The target is the cyanophage baseplate Pam3 plug gp18 domain-containing protein.

Target sequence: MQIITLSAEMSQQFNISLDSVSCTMKFHQHTTGLYLDLWVGDAAVCLGVLCMNANRLVRYSYLRARTGFSGDLFFIDSQGADDPQWSELGTRFQLCYITNAELESAAA

Starting nanobody, numbered sequentially along the chain: QVQLQESGGGLVQPGGSLRLSCAASGFIASPVAEYWVRQAPEKGLEWVSTIFIENGNTYYKESVKGRFTVSRDNAKNTLYLQMNSLKPEDAAQYYCATYAIGYDSDPKDYRGQGTQVTVSS

Modelled complex:
């Protein structure tokens, strides 16, 4: 599992390699919450996903197969159970990436 | 089934110390973060402390910072809370909890039955 250190910014976009797949992530804060856009190359994996505490952001294997994205992303509030917001990204709100291999070995 | 068992609660004088333990059994999910919450009579649940499994980073409610220490023994799959300089306001039922993720589900929040901490002279 990988912890992705975000900046405490209302909007940020960056490239990152996740399980050897080159991705672009964009986080943007609205009054209703923090939202994620995710791409592999020019192919959107998900757009406008509301980031919630302890909720997988991508979820469906169909989206993975279409774009080559594997694994999943989720936030954990290190200090409670609140949904992430921009001002405490990278400190209180921890973005986690888990690989498909790790998910499969967790045999639930 | 996932089972969490807290222990180590009891009666202690103000300024005293207790060490709580939380043993996990039946886990086949991948634990992400483990934490302590507490509930005093006629109050809601209050977050106390968190530890992340991946990097060991710890987080504390401001009112317990410097007095409480959360730790984990990964080999024993056991979470600990060392409570020093206990105050009457720390008296509560203490619960351990775990965010764990399975291959086809969201991170799930599992909580034990709790152990009572009483602080009185």
């Amino acid at each position: 599992m990988q912890i992705i250190t975000l900046s405490a910014e209302m909007s940020q976009q960056f490239n990152i390699s996740l399980d050897s797949v080159s991705c672009t992530m964009k986080f943007h804060q609205h009054t209703t919450g923090l939202y994620l856009d995710l791409w592999v190359g020019d192919a959107a994996v998900c757009l406008g996903v509301l980031c919630m505490n302890a909720n997988r952001l991508v979820r469906y294997s169909y989206l993975r197969a279409r774009t080559g994205f594997s694994g999943d992303l989720f936030f954990i509030d290190s200090q409670g159970a609140d949904d992430p917001q921009w001002s405490e990204l990278g400190t209180r709100f921890q973005l986690c990436y888990i690989t498909n291999a790790e998910l499969e070995s967790a045999a639930a | 089934q996932v089972q969490l068992q807290e222990s180590g609660g009891g009666l202690v004088q103000p300024g005293g110390s207790l060490r709580l333990s939380c043993a996990a059994s039946g886990f086949i999910a991948s634990p992400v973060a483990e934490y302590w919450v507490r509930q005093a009579p006629e109050k809601g649940l209050e977050w106390v402390s968190t530890i992340f499994i991946e990097n060991g980073n710890t987080y504390y409610k401001e009112s317990v910072k410097g007095r409480f220490t959360v730790s984990r023994d990964n080999a024993k799959n056991t979470l600990y809370l060392q409570m020093n300089s206990l105050k009457p306001e720390d008296a509560a039922q203490y619960y351990c909890a775990t965010y764990a993720i399975g291959y086809d589900s969201d991170p799930k929040d599992y909580r034990g039955q709790g152990t009572q901490v009483t602080v009185s002279s």

Every structure and every effect on binding described here comes from computation, not from experiment.

## Design 1: T50Q and Y103E

In the binder's CDR2, T50 rests against target S78 and hydrogen-bonds to its backbone. Y103, in CDR3, lies against target L103 and E104, while its backbone bonds to target R56. Judged against the starting sequence, T50Q with Y103E confers greatly diminished predicted binding. The complex cannot be modelled reliably. Glutamine may be too long for the space beside S78, or glutamate may repel E104, but the two effects cannot be separated.

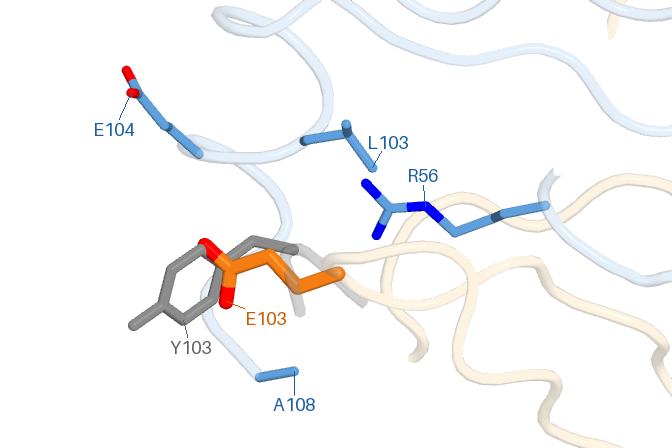
Y103E, with the variant laid onto the parent's pose, showing the old side chain in gray, the new one in orange and target R56, L103 and E104 in blue. Dashes in these pictures mark polar contacts in a single prediction; the text follows the consensus of the predictions, so the two can differ.

## Design 2: V32I and T50S

V32I enlarges a CDR1 residue that touches target M1 and F74, and T50S removes a methyl group beside target S78. In this variant, the modelled interaction is preserved. I32 additionally reaches target I76, while S50 keeps the hydrogen bond but loses the packing against S78. The mutations may each be neutral or may cancel, and neither is carried forward.

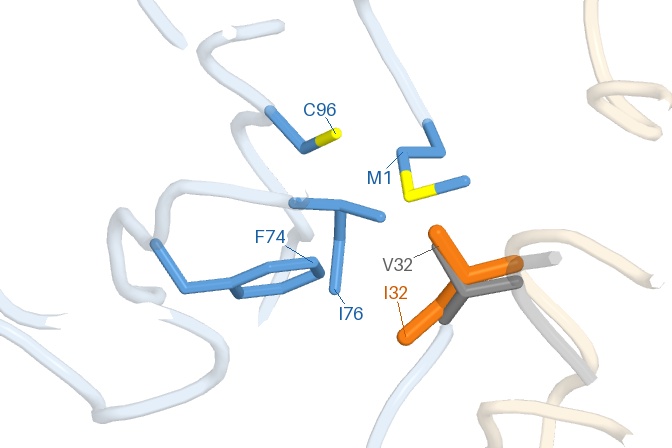
V32I with target M1, F74, I76 and C96.

## Design 3: F52L

F52L replaces a CDR2 aromatic ring that sits against target I76, S78 and Q94. If this mutation is made, the binder is expected to bind far worse. No dependable binding geometry emerges. As the only mutation, F52L accounts for the loss, probably because a smaller, branched side chain cannot cover the surface that the flat ring does.

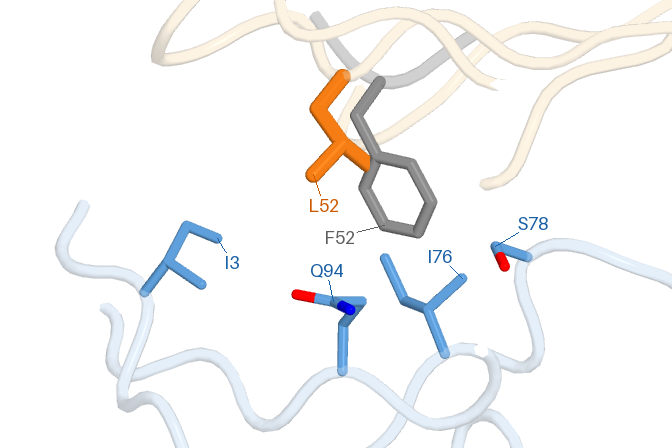
F52L with target I3, I76, S78 and Q94.

## Design 4: S30M and I101R

S30, in CDR1, only grazes target A106, whereas I101, in CDR3, nestles among target R56, F74, I98 and L103. Relative to the parent sequence, S30M with I101R confers much weaker computed binding. The binder's placement becomes uncertain. A plausible cause is that arginine brings a charge into a largely hydrophobic patch, next to the positive R56, although S30M may contribute.

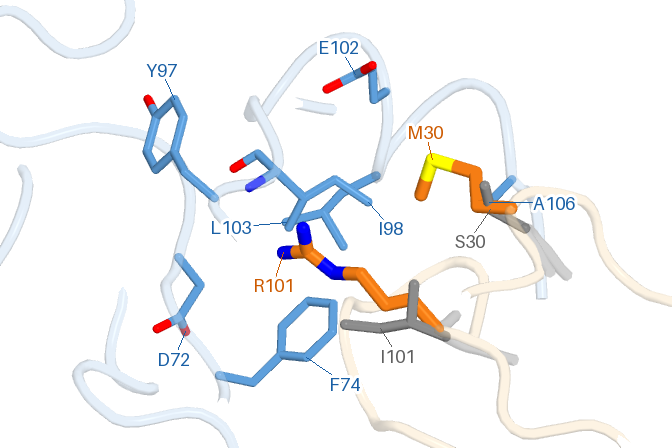
I101R and S30M, laid onto the parent's pose, with target F74, I98, L103 and A106.

## Design 5: V32W and Y99V

V32W puts a bulky ring where valine meets target M1 and F74. Y99V removes a CDR3 tyrosine that hydrogen-bonds to target N53 and leans on target A54 and I76. In this variant, the predicted interaction is severely weakened, and no convincing complex forms in the model. Tryptophan may crowd its site, and valine has neither the reach nor the hydroxyl of tyrosine. Either could be enough.

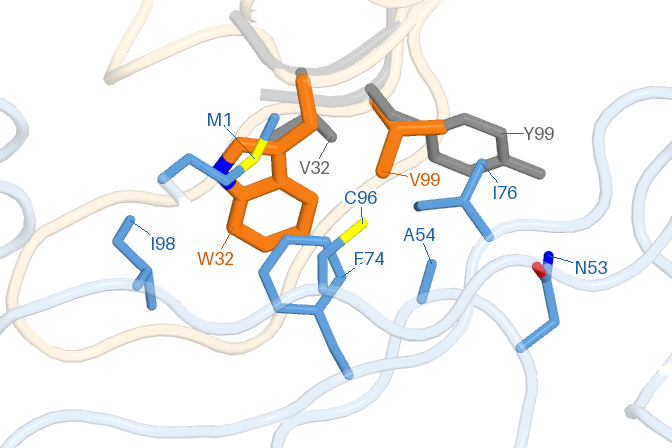
V32W and Y99V with target M1, N53, A54, F74 and I76.

## Design 6: S30D and I101E

Two acids are introduced: S30D at the fringe near target A106, and I101E where isoleucine contacts target R56, F74, I98 and L103. With both, the binder is predicted to bind far worse, and it cannot be placed with confidence. Together with design 4, this suggests that the hydrophobic patch tolerates neither charge at binder position 101, though position 30 also changes both times.

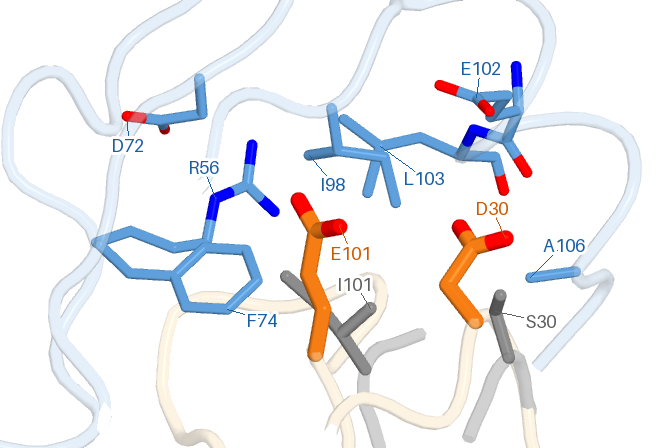
I101E and S30D, laid onto the parent's pose, with target R56, F74, I98, E102 and L103.

## Design 7: S30I and E54Y

Binder S30 hardly reaches target A106, and E54, in CDR2, lies against target M1 and I3. Compared with the parent sequence, S30I with E54Y confers improved predicted binding. I30 now packs against target E102 and A106, while Y54 touches only M1. The added packing makes S30I the likelier contributor, though it is not tested alone. This design becomes the parent sequence.

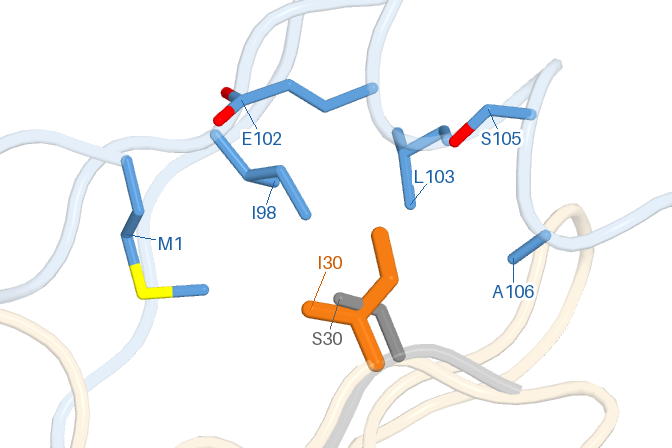
S30I with target I98, E102, L103 and A106.

## Design 8: A29F and I30V

In CDR1, A29F enlarges a residue that skims target A106, and I30V shortens the one resting on target E102 and A106. The computed interaction is preserved in this variant. F29 stays peripheral, and V30 trades its contacts for one with target I98. Position 30 seems to accept either branched hydrophobic residue. The parent sequence is kept.

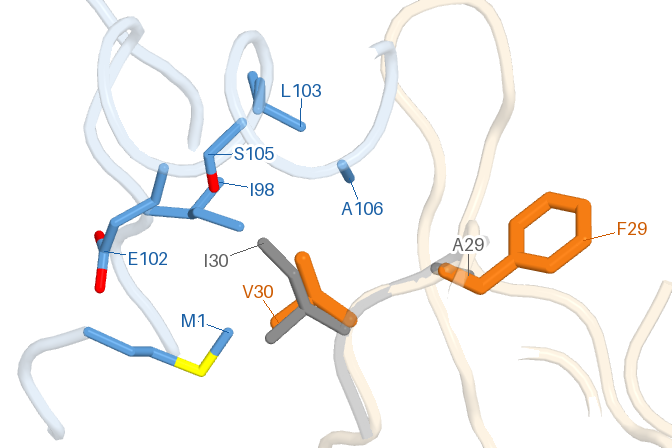
I30V and A29F with target I98, E102 and A106.

## Design 9: I28L

I28L reshapes a CDR1 side chain in marginal contact with target A106. If it is made, the binder is expected to bind about equally well. L28 is just as marginal, so the mutation probably has little interface to act on. It is not retained.

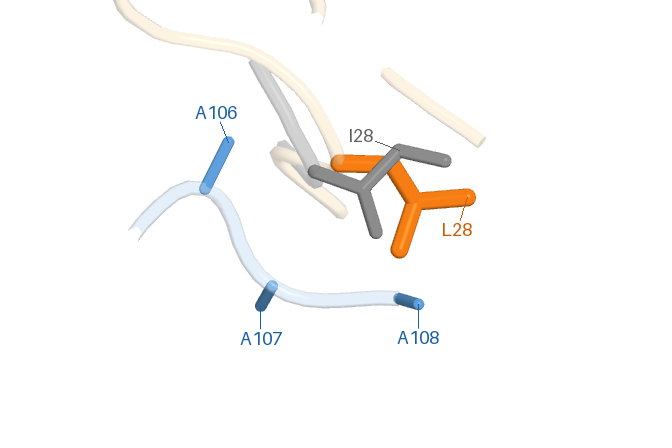
I28L with target A106, A107 and A108.

## Design 10: F52S and Y103M

Two binder rings are replaced: F52, against target I76, S78 and Q94, and Y103, which in this parent lies along target L103, E104 and A107. Judged against the parent sequence, F52S with Y103M confers sharply diminished predicted binding. The model gives no trustworthy contacts. Since F52L alone is so costly, the still smaller serine could explain the loss, leaving the effect of methionine unknown.

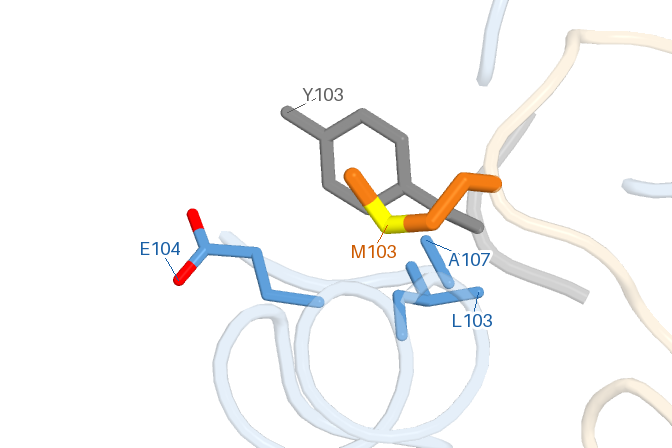
Y103M with target L103, E104 and A107.

## Design 11: F52E and Y103R

The same binder positions take charges: F52E where the ring covers target I76, S78 and Q94, and Y103R beside target L103, E104 and A107. In this variant, the modelled interaction is greatly weakened, and the binding orientation is unresolved. Replacing a ring with a carboxylate next to I76 is probably unfavorable, so the pair says little about arginine itself.

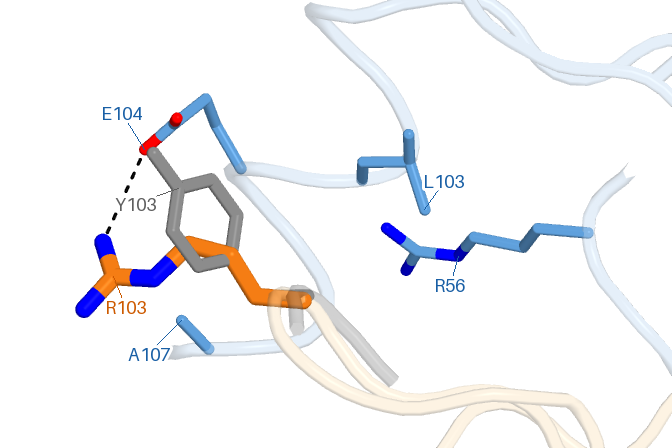
Y103R with target R56, L103, E104 and A107.

## Design 12: Y59M and P107W

Y59, in CDR2, touches target S78 and hydrogen-bonds to target Q94. P107, in CDR3, fits against target A54, F74 and I76. If Y59M and P107W are made, the binder is predicted to bind worse. M59 loses the hydrogen bond and W107 loses F74. Binder V32 gains target I76 and the Y103 backbone bonds to target R59, but F52 leaves I76, and I101 leaves target I98 and L103. The bulky tryptophan may be displacing its neighbors.

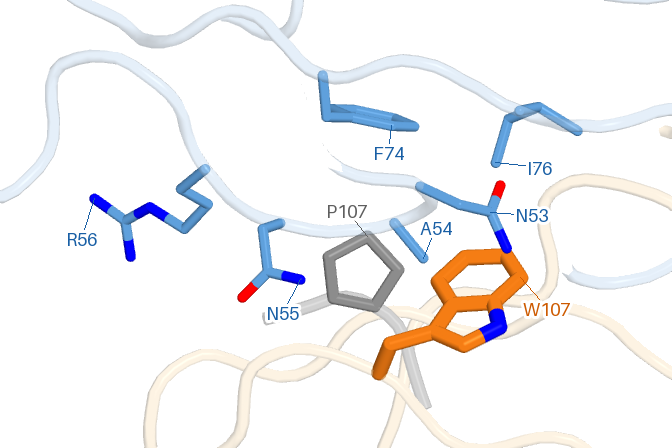
P107W with target A54, F74 and I76.

## Design 13: Y54E and Y103R

Y54E restores the starting glutamate where tyrosine touches target M1. Y103R replaces the ring along target L103, E104 and A107, this time with F52 intact. Against the parent sequence, the pair confers greatly improved predicted binding. E54 regains target I3, and R103 keeps the backbone bond to target R56 and the packing against L103 and E104.

These small contact changes do not explain so large a gain. Attraction between arginine and the acidic E104 is plausible, although this model shows no salt bridge and neither mutation is isolated. In hindsight, F52E is the likely problem in design 11. The new parent sequence differs from the start by S30I and Y103R.

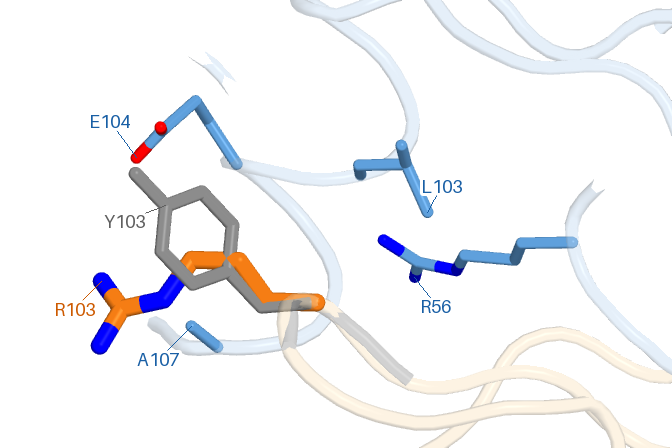
Y103R alongside target R56, L103, E104 and A107.

## Design 14: F52L and R103N

F52L removes the ring from target I76, S78 and Q94, and R103N puts a short, neutral side chain where arginine meets target L103 and E104. In this variant, the computed interaction is much weakened. L52 holds only Q94, and N103 exchanges E104 for target A107. Binder D106 loses its salt bridge to target R59, although the binder's D104 backbone bonds to R59 and V32 reaches I76. The lost packing at position 52 fits design 3, and R103N may add to the cost.

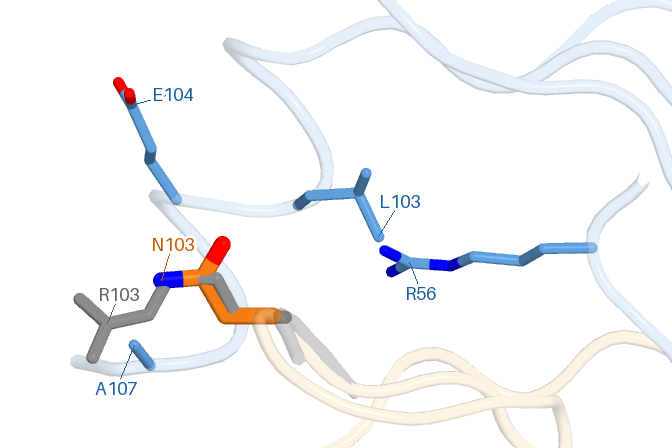
R103N with target R56, L103, E104 and A107.

## Design 15: F52L and G102I

Here F52L, at the contact with target I76, S78 and Q94, is paired with G102I, at a CDR3 glycine that brushes target R56, L103 and A106. With these mutations, the binder is expected to bind far worse. L52 touches target I3 and Q94 but again loses I76 and S78, and I102 adds no real packing. V32 once more picks up I76, which apparently cannot make up for the missing ring.

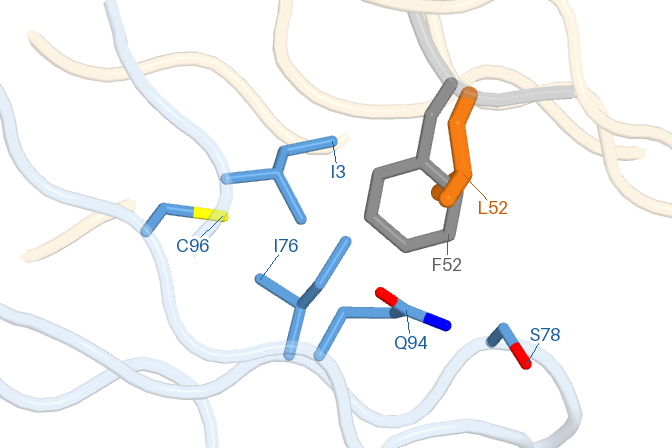
F52L with target I3, I76, S78, Q94 and C96.

## Design 16: N55I and R103K

The binder's N55, in CDR2, makes only glancing contact with target I3, while R103 lies on target L103 and E104. Relative to the parent sequence, N55I with R103K confers diminished predicted binding. Yet I55 packs against target Q2 and I3, and K103 forms a salt bridge with E104. Binder E54 now sits close to target E102, so repulsion between the acids may offset those gains. Otherwise, the contacts do not explain the decline.

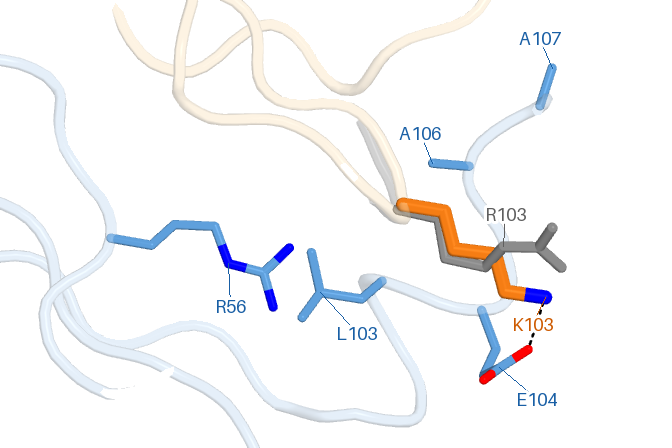
R103K with target R56, L103 and E104.

## Design 17: Y59Q and R103E

Y59Q replaces the tyrosine that touches target S78 and bonds to target Q94, and R103E reverses the charge beside target L103 and E104. In this variant, the modelled interaction is weakened. E103 loses its packing and its backbone bond to target R56, and only grazes target A107. Q59 bonds to S78 and the target T91 backbone instead of Q94, and F52 slips off target I76. Repulsion from E104 is a reasonable inference, but Y59Q may share the responsibility.

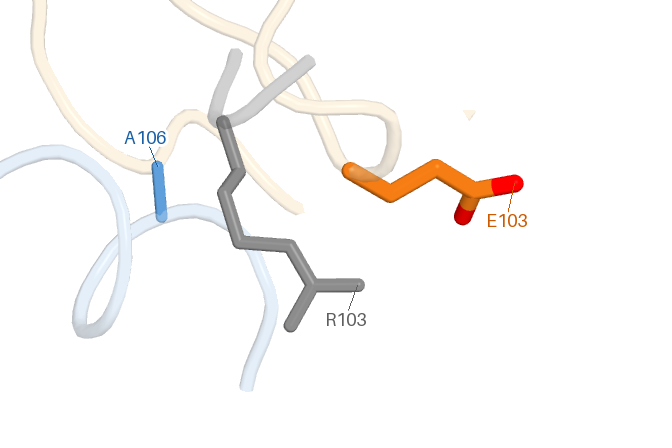
R103E, with the parent binder laid onto the new pose, and target A106.

## Design 18: F52W

F52W enlarges the CDR2 ring that contacts target I76, S78 and Q94. If it is made, the binder is predicted to bind better. W52 keeps those partners and adds target I3, although binder Y59 no longer touches S78. The gain belongs to this single mutation, probably because the broader indole spans a surface that phenylalanine covers only in part. F52W is carried forward.

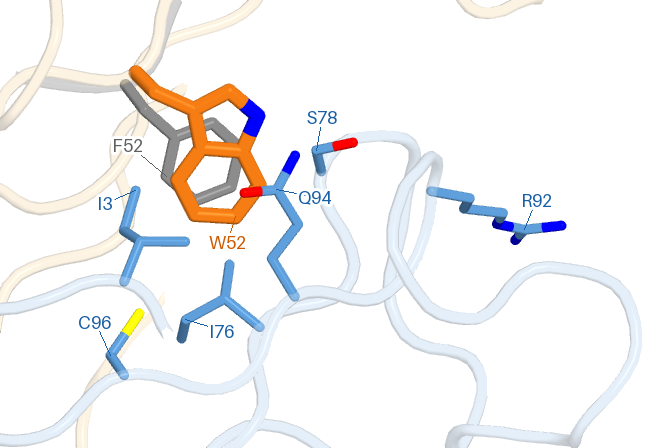
F52W with target I3, I76, S78 and Q94.

## The best design and what the target wants

Design 18 is the best overall. It carries S30I, F52W and Y103R, has a confidently modelled interface, and is predicted to bind far better than the start.

Final sequence: QVQLQESGGGLVQPGGSLRLSCAASGFIAIPVAEYWVRQAPEKGLEWVSTIWIENGNTYYKESVKGRFTVSRDNAKNTLYLQMNSLKPEDAAQYYCATYAIGRDSDPKDYRGQGTQVTVSS

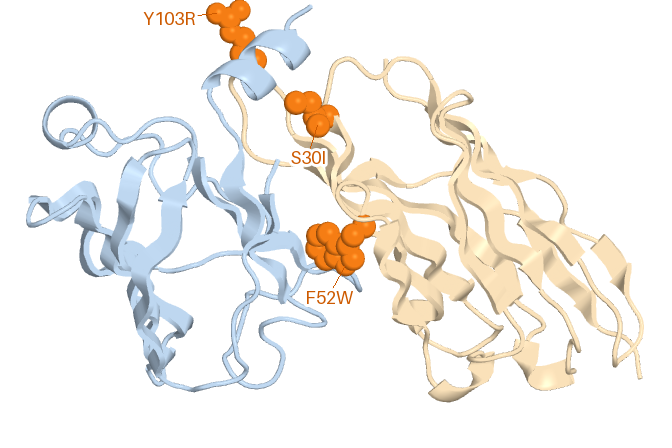
The whole final complex, with the target in pale blue, the binder in pale orange and the side chains changed by S30I, F52W and Y103R as orange spheres.

The predictions most clearly favor a large aromatic residue at binder position 52, spread over target I3, I76, S78 and Q94. Tryptophan ranks above phenylalanine, and every design with leucine, serine or glutamate there fares much worse. On the weaker evidence of paired mutations, they favor arginine at 103, which forms a salt bridge with target E104 in the final model, and a branched hydrophobic residue at 30.

They also favor keeping the compact hydrophobic residues around target F74: valine or isoleucine at 32, I101 and P107. Binder Y99 and Y59 supply hydrogen bonds to target N53 and Q94 respectively, and a small hydroxyl-bearing residue at 50 suits the target S78 backbone. The CDR3 backbone bonds to target R56 and the salt bridge from D106 to target R59 look worth preserving, though neither is tested directly. Binder positions 28 and 29 appear tolerant but show no gain.

The predictions argue against charge at 101, acid at 103, tryptophan at 32 or 107, and a small residue at 99, although each of these is seen only alongside another mutation. They favor added contact where it leaves the existing hydrophobic packing in place and keeps like charges apart.